# Nanobody swaps against a CBS domain-containing protein

A leucine in a loop of the target, a CBS domain-containing protein, lay against the starting nanobody's framework, at a site otherwise rich in polar and charged residues. Every structure and outcome here was computed, and none came from a binding measurement.

Target sequence: MLVRNVMNKRVITCSKDLSLREASKVMVEMNIGSLLVVENEKPIGIITSTDILKAISNNLDLDKVKVEQIMSTPVITIDPSEDLEKAVEIMVKNNIKRLAVVEGEKIVGIITASDIIAIEPKLINQLAQLMTLKLPGYSGG

Starting nanobody: EVQLVESGGGLVQTGDSLRLSCAASGSLSRYSSRAWFRQAPGKQRELVARVFSNGKAVYADFAKVRFTISRDTAKQTVYLQMSSLRPEDTAVYYCAVMHHSEFYWGQGTQVTVSS

Predicted structure:
Amino acid sequence: MLVRNVMNKRVITCSKDLSLREASKVMVEMNIGSLLVVENEKPIGIITSTDILKAISNNLDLDKVKVEQIMSTPVITIDPSEDLEKAVEIMVKNNIKRLAVVEGEKIVGIITASDIIAIEPKLINQLAQLMTLKLPGYSGG
Amino acid sequence: EVQLVESGGGLVQTGDSLRLSCAASGSLSRYSSRAWFRQAPGKQRELVARVFSNGKAVYADFAKVRFTISRDTAKQTVYLQMSSLRPEDTAVYYCAVMHHSEFYWGQGTQVTVSS
Repeated sequence: MLVRNVMNKRVITCSKDLSLREASKVMVEMNIGSLLVVENEKPIGIITSTDILKAISNNLDLDKVKVEQIMSTPVITIDPSEDLEKAVEIMVKNNIKRLAVVEGEKIVGIITASDIIAIEPKLINQLAQLMTLKLPGYSGG
Repeated sequence: EVQLVESGGGLVQTGDSLRLSCAASGSLSRYSSRAWFRQAPGKQRELVARVFSNGKAVYADFAKVRFTISRDTAKQTVYLQMSSLRPEDTAVYYCAVMHHSEFYWGQGTQVTVSS
């Protein structure tokens, strides 16, 4: 199965200078969970709704903190014609859960570990270290 | 899981310099960046500086000229060199490491700048 068959084709970009509050408004208005951060038309980072929730839980000032200050970086890319096993390999090698999908110089999608697991559950073993399952401690009980 | 310990804070005068250090209990190699944040009394946390794995740094506007973030990967240590300190720099300074959606925070070190 190819990356193009699983990727989210709806890619919304934003400036690195956008505040977290402004980024959250874009996510809500566009009904999307992530934004690709660009500078001079190049992908430089990814910001997600989970990142904004983490910022809130850590008491970050959403009006002063800018996307580039907390975005996930580097942005690693994959061609949409690659298979899902290659995407998993890249994610594991680089310890990241998202790839920008780029064909030529054009950004065409975003693929996540969650997207891959939802379609190909057999790849869960390879992704387990990225997903980091913390099992509860157990002593005699 | 990594534990972070900040040091180097204290009471200083306007115009002084301080160097904050953040030591990690384990390897930071899996984290994509390191950062300093600060929280003044009654305020929310704000970034001071972030340094990425490729060595690029970003700074808040108030910090661009006066502060420098750096790291020593061999020692698993992150530094914040602060110069020309002002009373408005009074805050608890927190070291953080970041990867993906995860923040890991230190306990913070108090910096107080008197007139």

Numbering runs sequentially along each chain, not by an antibody scheme. The target's Leu60 met the binder's Phe37, Gln44, Arg45 and Trp105, while the CDR loops reached neighboring parts of the site. Each mutant was built on and compared with the current lead, initially the starting nanobody.

## His100Tyr + Ser101Tyr

His100Tyr + Ser101Tyr was predicted to destabilize the complex severely. In CDR3, His100 had only grazed the target's Asp51, Ser72 and Lys97, while Ser101 hydrogen-bonded to Asp51. The mutant could not be placed reliably, perhaps because adjacent tyrosines were too bulky for this stretch.

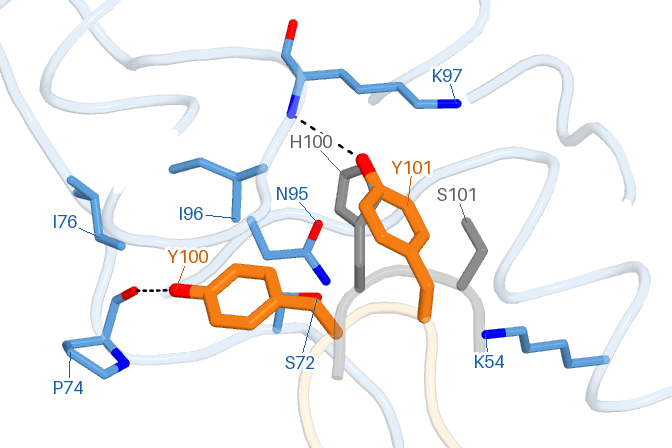
His100Tyr and Ser101Tyr near target Lys54, Ser72 and Lys97, with old side chains gray, new ones orange and target residues blue. Only one of the repeated predictions is pictured each time, with dashes for its possible hydrogen bonds; the text counts only contacts that most of the models share.

## Ser101Glu + Glu102Asp

Ser101Glu + Glu102Asp brought a large predicted loss. The first swap replaced the hydroxyl bonded to the target's Asp51 with a carboxylate, which would probably repel it. The second shortened the side chain that formed a salt bridge with the target's Lys54. No dependable binding geometry emerged.

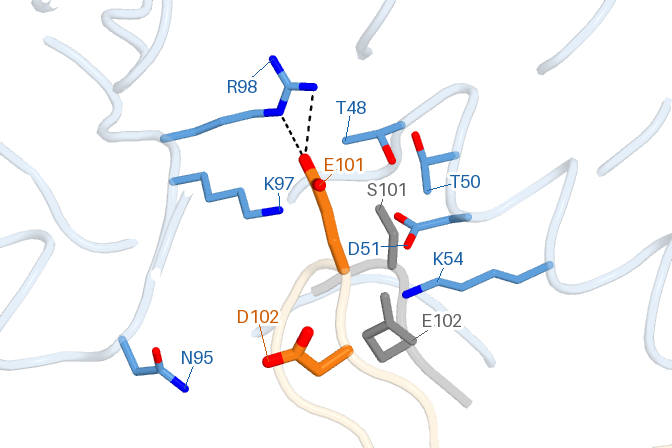
Ser101Glu and Glu102Asp beside target Asp51, Lys54 and Arg98.

## His99Tyr + Glu102Asp

His99Tyr + Glu102Asp ranked far worse, and its position on the target was uncertain. His99 in CDR3 had rested against the target's Asn95 and hydrogen-bonded to its backbone, a geometry the longer tyrosine might not reproduce. Aspartate again kept the charge at 102 but offered less reach toward the target's Lys54.

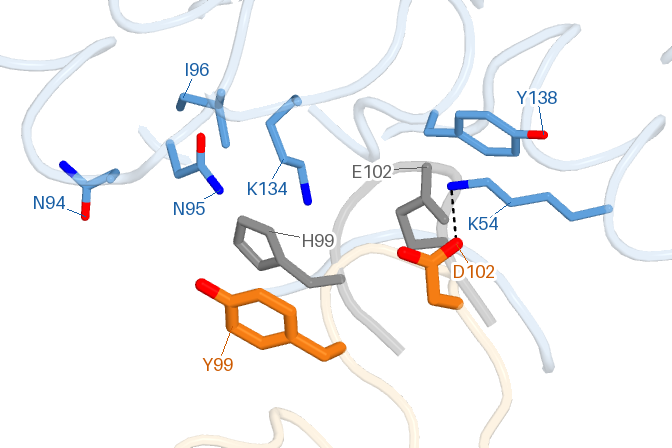
His99Tyr and Glu102Asp with target Lys54, Asn94 and Asn95.

## Ser29Phe + His100Gly

Ser29Phe + His100Gly was predicted to boost binding and became the current lead. Ser29 in CDR1 had made no lasting contact, whereas phenylalanine reached the target's Asn95 and Leu133. The binder's Tyr31 also settled against the target's Pro74, Ile76 and Asn94. Gly100, like the histidine, only brushed the surface.

Some contacts lapsed, including the binder's Trp105 against target Leu60. The added aromatic packing plausibly outweighed them, though neither swap was tested alone.

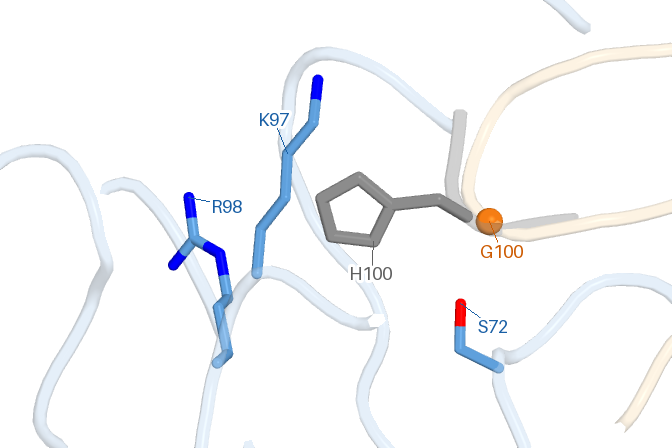
His100Gly near target Ser72, Lys97 and Arg98.

## Tyr31Met + Arg50Leu

With Tyr31Met + Arg50Leu, predicted affinity decreased sharply and the docking became unreliable. Methionine lacked the ring and hydroxyl with which Tyr31 had covered the target's Pro74 and Ile76 and hydrogen-bonded to Asn94. In CDR2, Arg50 had donated hydrogen bonds to the target backbone at Gln69 and Met71, which a leucine side chain cannot do.

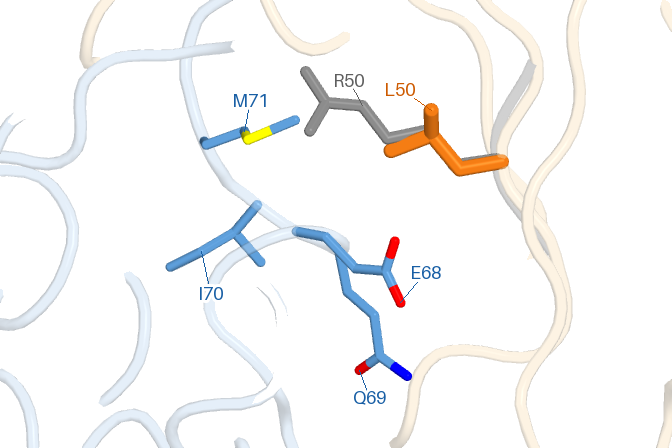
Arg50Leu, laid onto the earlier design's pose, by target Glu68, Gln69, Ile70 and Met71.

## Val58Asn + Glu102Tyr

Val58Asn + Glu102Tyr was predicted to diminish binding greatly. The binder's Val58, in CDR2, had leaned on the target's Glu68 and Gln69, and asparagine made that nonpolar contact point polar. Tyrosine removed the charge paired with the target's Lys54. Either could explain why no convincing complex was modelled.

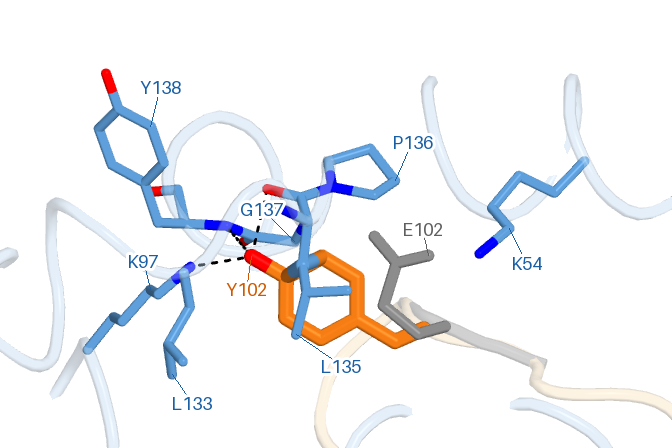
Glu102Tyr near target Lys54, Lys97 and Leu135.

## Glu102Tyr + Phe103Tyr

Glu102Tyr + Phe103Tyr ranked worse. Tyr102 lay against the target's Lys54 and Leu135 but gave up the salt bridge, and Tyr103 simply kept the phenylalanine's contacts with target Lys54 and Asn58. The binder's Tyr104 picked up target Pro136, while its Arg50 lost packing against Gln69. The extra surface apparently did not repay the lost charge pair.

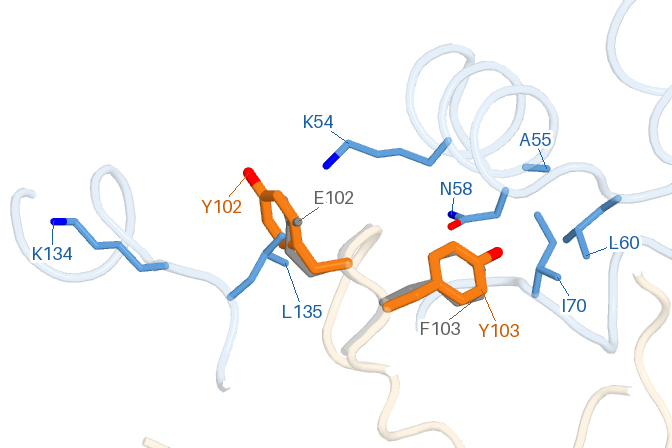
Glu102Tyr and Phe103Tyr with target Lys54, Asn58, Leu60 and Leu135.

## Tyr31Ile + Ser32Gly

Tyr31Ile + Ser32Gly gave a predicted loss. Isoleucine only skimmed the target's Asn94 and Asn95, leaving Pro74 and Ile76 and dropping the hydrogen bond to Asn94. Position 32 had no steady partner before or after, so the missing ring was the likelier cause. A new salt bridge from the binder's Glu46 to the target's Lys64 did not compensate.

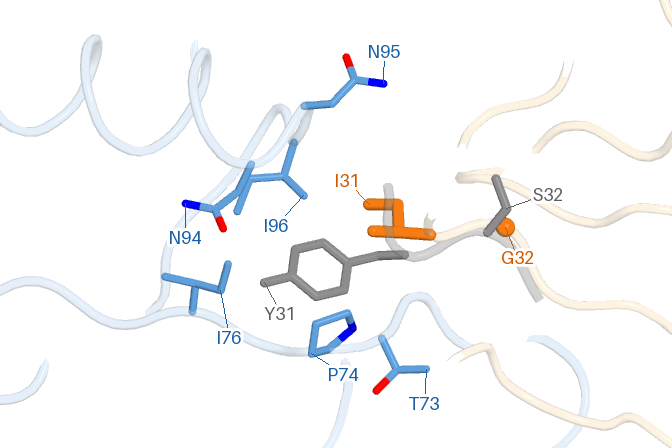
Tyr31Ile and Ser32Gly near target Pro74, Ile76, Asn94 and Asn95.

## Arg50Glu + Phe52Val

Arg50Glu + Phe52Val ranked much worse, with no trustworthy placement. Glutamate put a negative charge where arginine had bonded to the target backbone at Gln69 and Met71, and backbone carbonyls need a donor. Valine also shrank the CDR2 side chain resting on the target's Thr73.

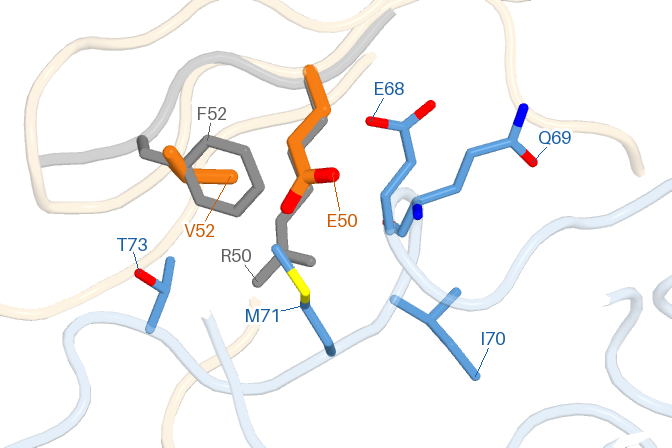
Arg50Glu and Phe52Val, laid onto the earlier design's pose, beside target Gln69, Met71 and Thr73.

## Phe52Leu + Met98Ile

Phe52Leu + Met98Ile was predicted to stabilize the complex and took over as the current lead. Leucine kept the contact with the target's Thr73, so a ring seemed unnecessary there. In CDR3, Ile98 only grazed the target's Gln69 and Ile70, where methionine had sat firmly against Ile70. The binder's Ser101 lost its hydrogen bond to target Asp51, and Phe103 left Lys54. These contacts did not explain the gain.

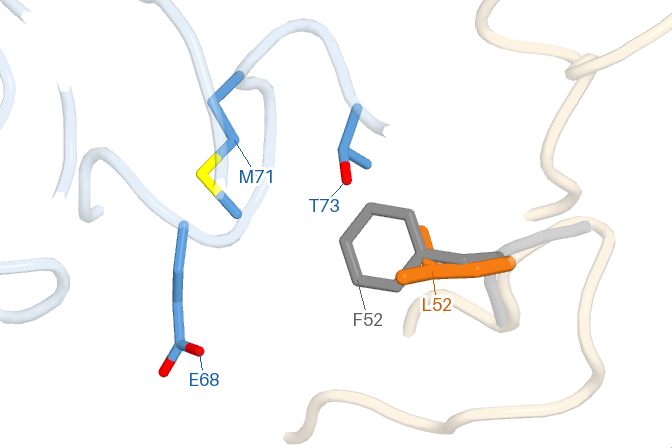
Phe52Leu with target Glu68, Met71 and Thr73.

## Val58Ile + Tyr104Arg

Predicted affinity increased with Val58Ile + Tyr104Arg, and this mutant became the current lead. Ile58 stayed against the target's Glu68, though no longer Gln69. Neither residue at 104 in CDR3 held a steady contact. Elsewhere, the binder's Gln44 gained a hydrogen bond to target Asn59, and its Lys56 regained a salt bridge with target Glu39, so the benefit may have been indirect.

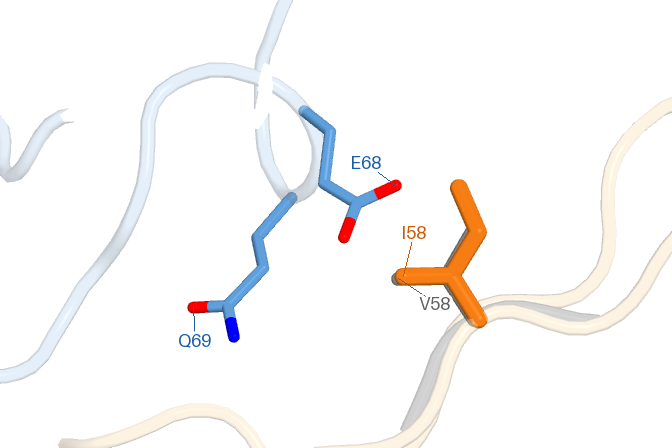
Val58Ile beside target Glu68 and Gln69.

## Phe29Ser + Tyr31Gly

Phe29Ser + Tyr31Gly was predicted to diminish binding. Serine lost the phenylalanine's contact with the target's Asn95, and glycine merely brushed Thr73 where tyrosine had covered Pro74, Ile76 and Asn94. The binder's Ser101 recovered its hydrogen bond to target Asp51, but stripping the CDR1 rings evidently cost more.

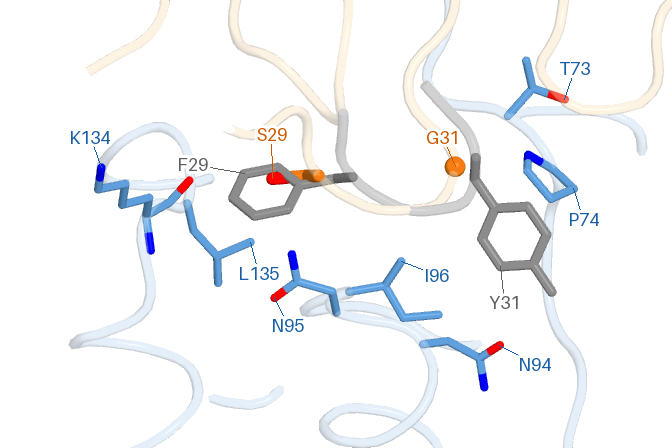
Phe29Ser and Tyr31Gly near target Thr73, Pro74, Asn94 and Asn95.

## Ile58Glu + Ser101Leu

A large predicted loss followed Ile58Glu + Ser101Leu, and the binding mode was left unresolved. Glutamate brought a like charge to the position touching the target's Glu68. Leucine put a bulky nonpolar group where serine had nestled against the target's Asp51. Both were plausible mismatches with an acidic neighbor.

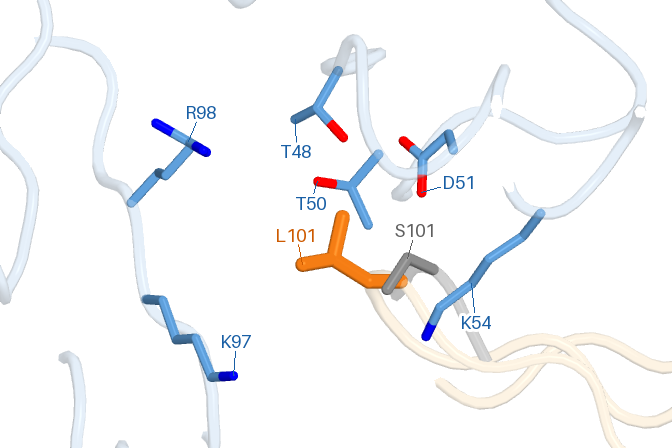
Ser101Leu among target Thr50, Asp51, Lys54 and Arg98.

## Phe29Gln + Phe103Leu

Phe29Gln + Phe103Leu ranked worse. Glutamine traded packing against the target's Asn95 for a hydrogen bond to it. Leu103 kept only a faint contact with target Asn58, whereas phenylalanine had spanned Asn58, Leu60 and Ile70. The binder's Gly100 and Ser101 gained hydrogen bonds, but its Glu102 lost the salt bridge to target Lys54. The new polar contacts seemed a poor exchange.

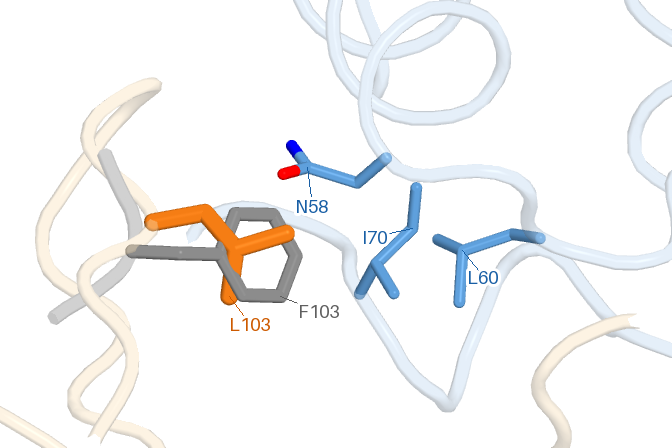
Phe103Leu with target Asn58, Leu60 and Ile70.

## Tyr31Trp + Lys56Leu

Tyr31Trp + Lys56Leu was predicted to destabilize the complex strongly. Tryptophan stayed on the target's Pro74 and Asn94 and hydrogen-bonded to the latter, but lost Ile76. Leucine at 56 in CDR2 abandoned the salt bridge with target Glu39 and found no other partner. The binder's Gln44 also lost its hydrogen bond to target Asn59. The missing charge pair was a plausible cause, but the swaps were not separated.

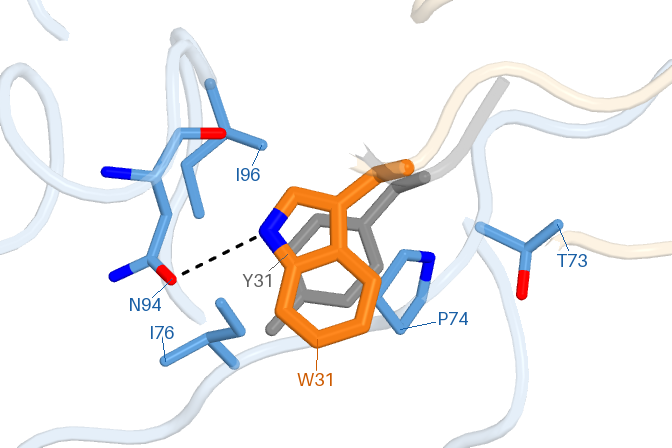
Tyr31Trp by target Pro74, Ile76 and Asn94.

## The resulting design

The best design carried Ser29Phe + Phe52Leu + Val58Ile + Met98Ile + His100Gly + Tyr104Arg. It ranked far better than the start, and its interface was predicted with confidence.

Final sequence: EVQLVESGGGLVQTGDSLRLSCAASGSLFRYSSRAWFRQAPGKQRELVARVLSNGKAIYADFAKVRFTISRDTAKQTVYLQMSSLRPEDTAVYYCAVIHGSEFRWGQGTQVTVSS

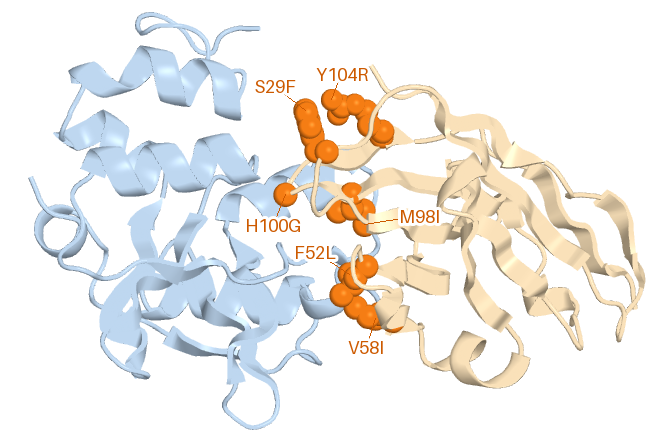
The final complex, with the target pale blue, the binder pale orange and side chains that differ from the start as orange spheres.

## What the predictions favored

Because swaps came in pairs, these preferences were inferences. The predictions favored aromatic side chains at binder positions 29, 31 and 103: phenylalanine against target Asn95, tyrosine over Pro74, Ile76 and Asn94, and phenylalanine across Asn58, Leu60 and Ile70. The framework contacts around target Leu60, never altered by a swap, remained in the best design.

The favored polar anchors were the binder's Arg50 for the target backbone at Glu68, Gln69 and Met71, His99 for the Asn95 backbone, Lys56 for Glu39 and Glu102 for Lys54. Small residues suited binder positions 100 and 101, and medium aliphatic ones suited 52 and 58, facing target Thr73 and Glu68.

The predictions argued against bulk at binder position 101, acidic groups facing target Asp51 or Glu68, removing the aromatic rings, and shortening or neutralizing the salt-bridging side chains.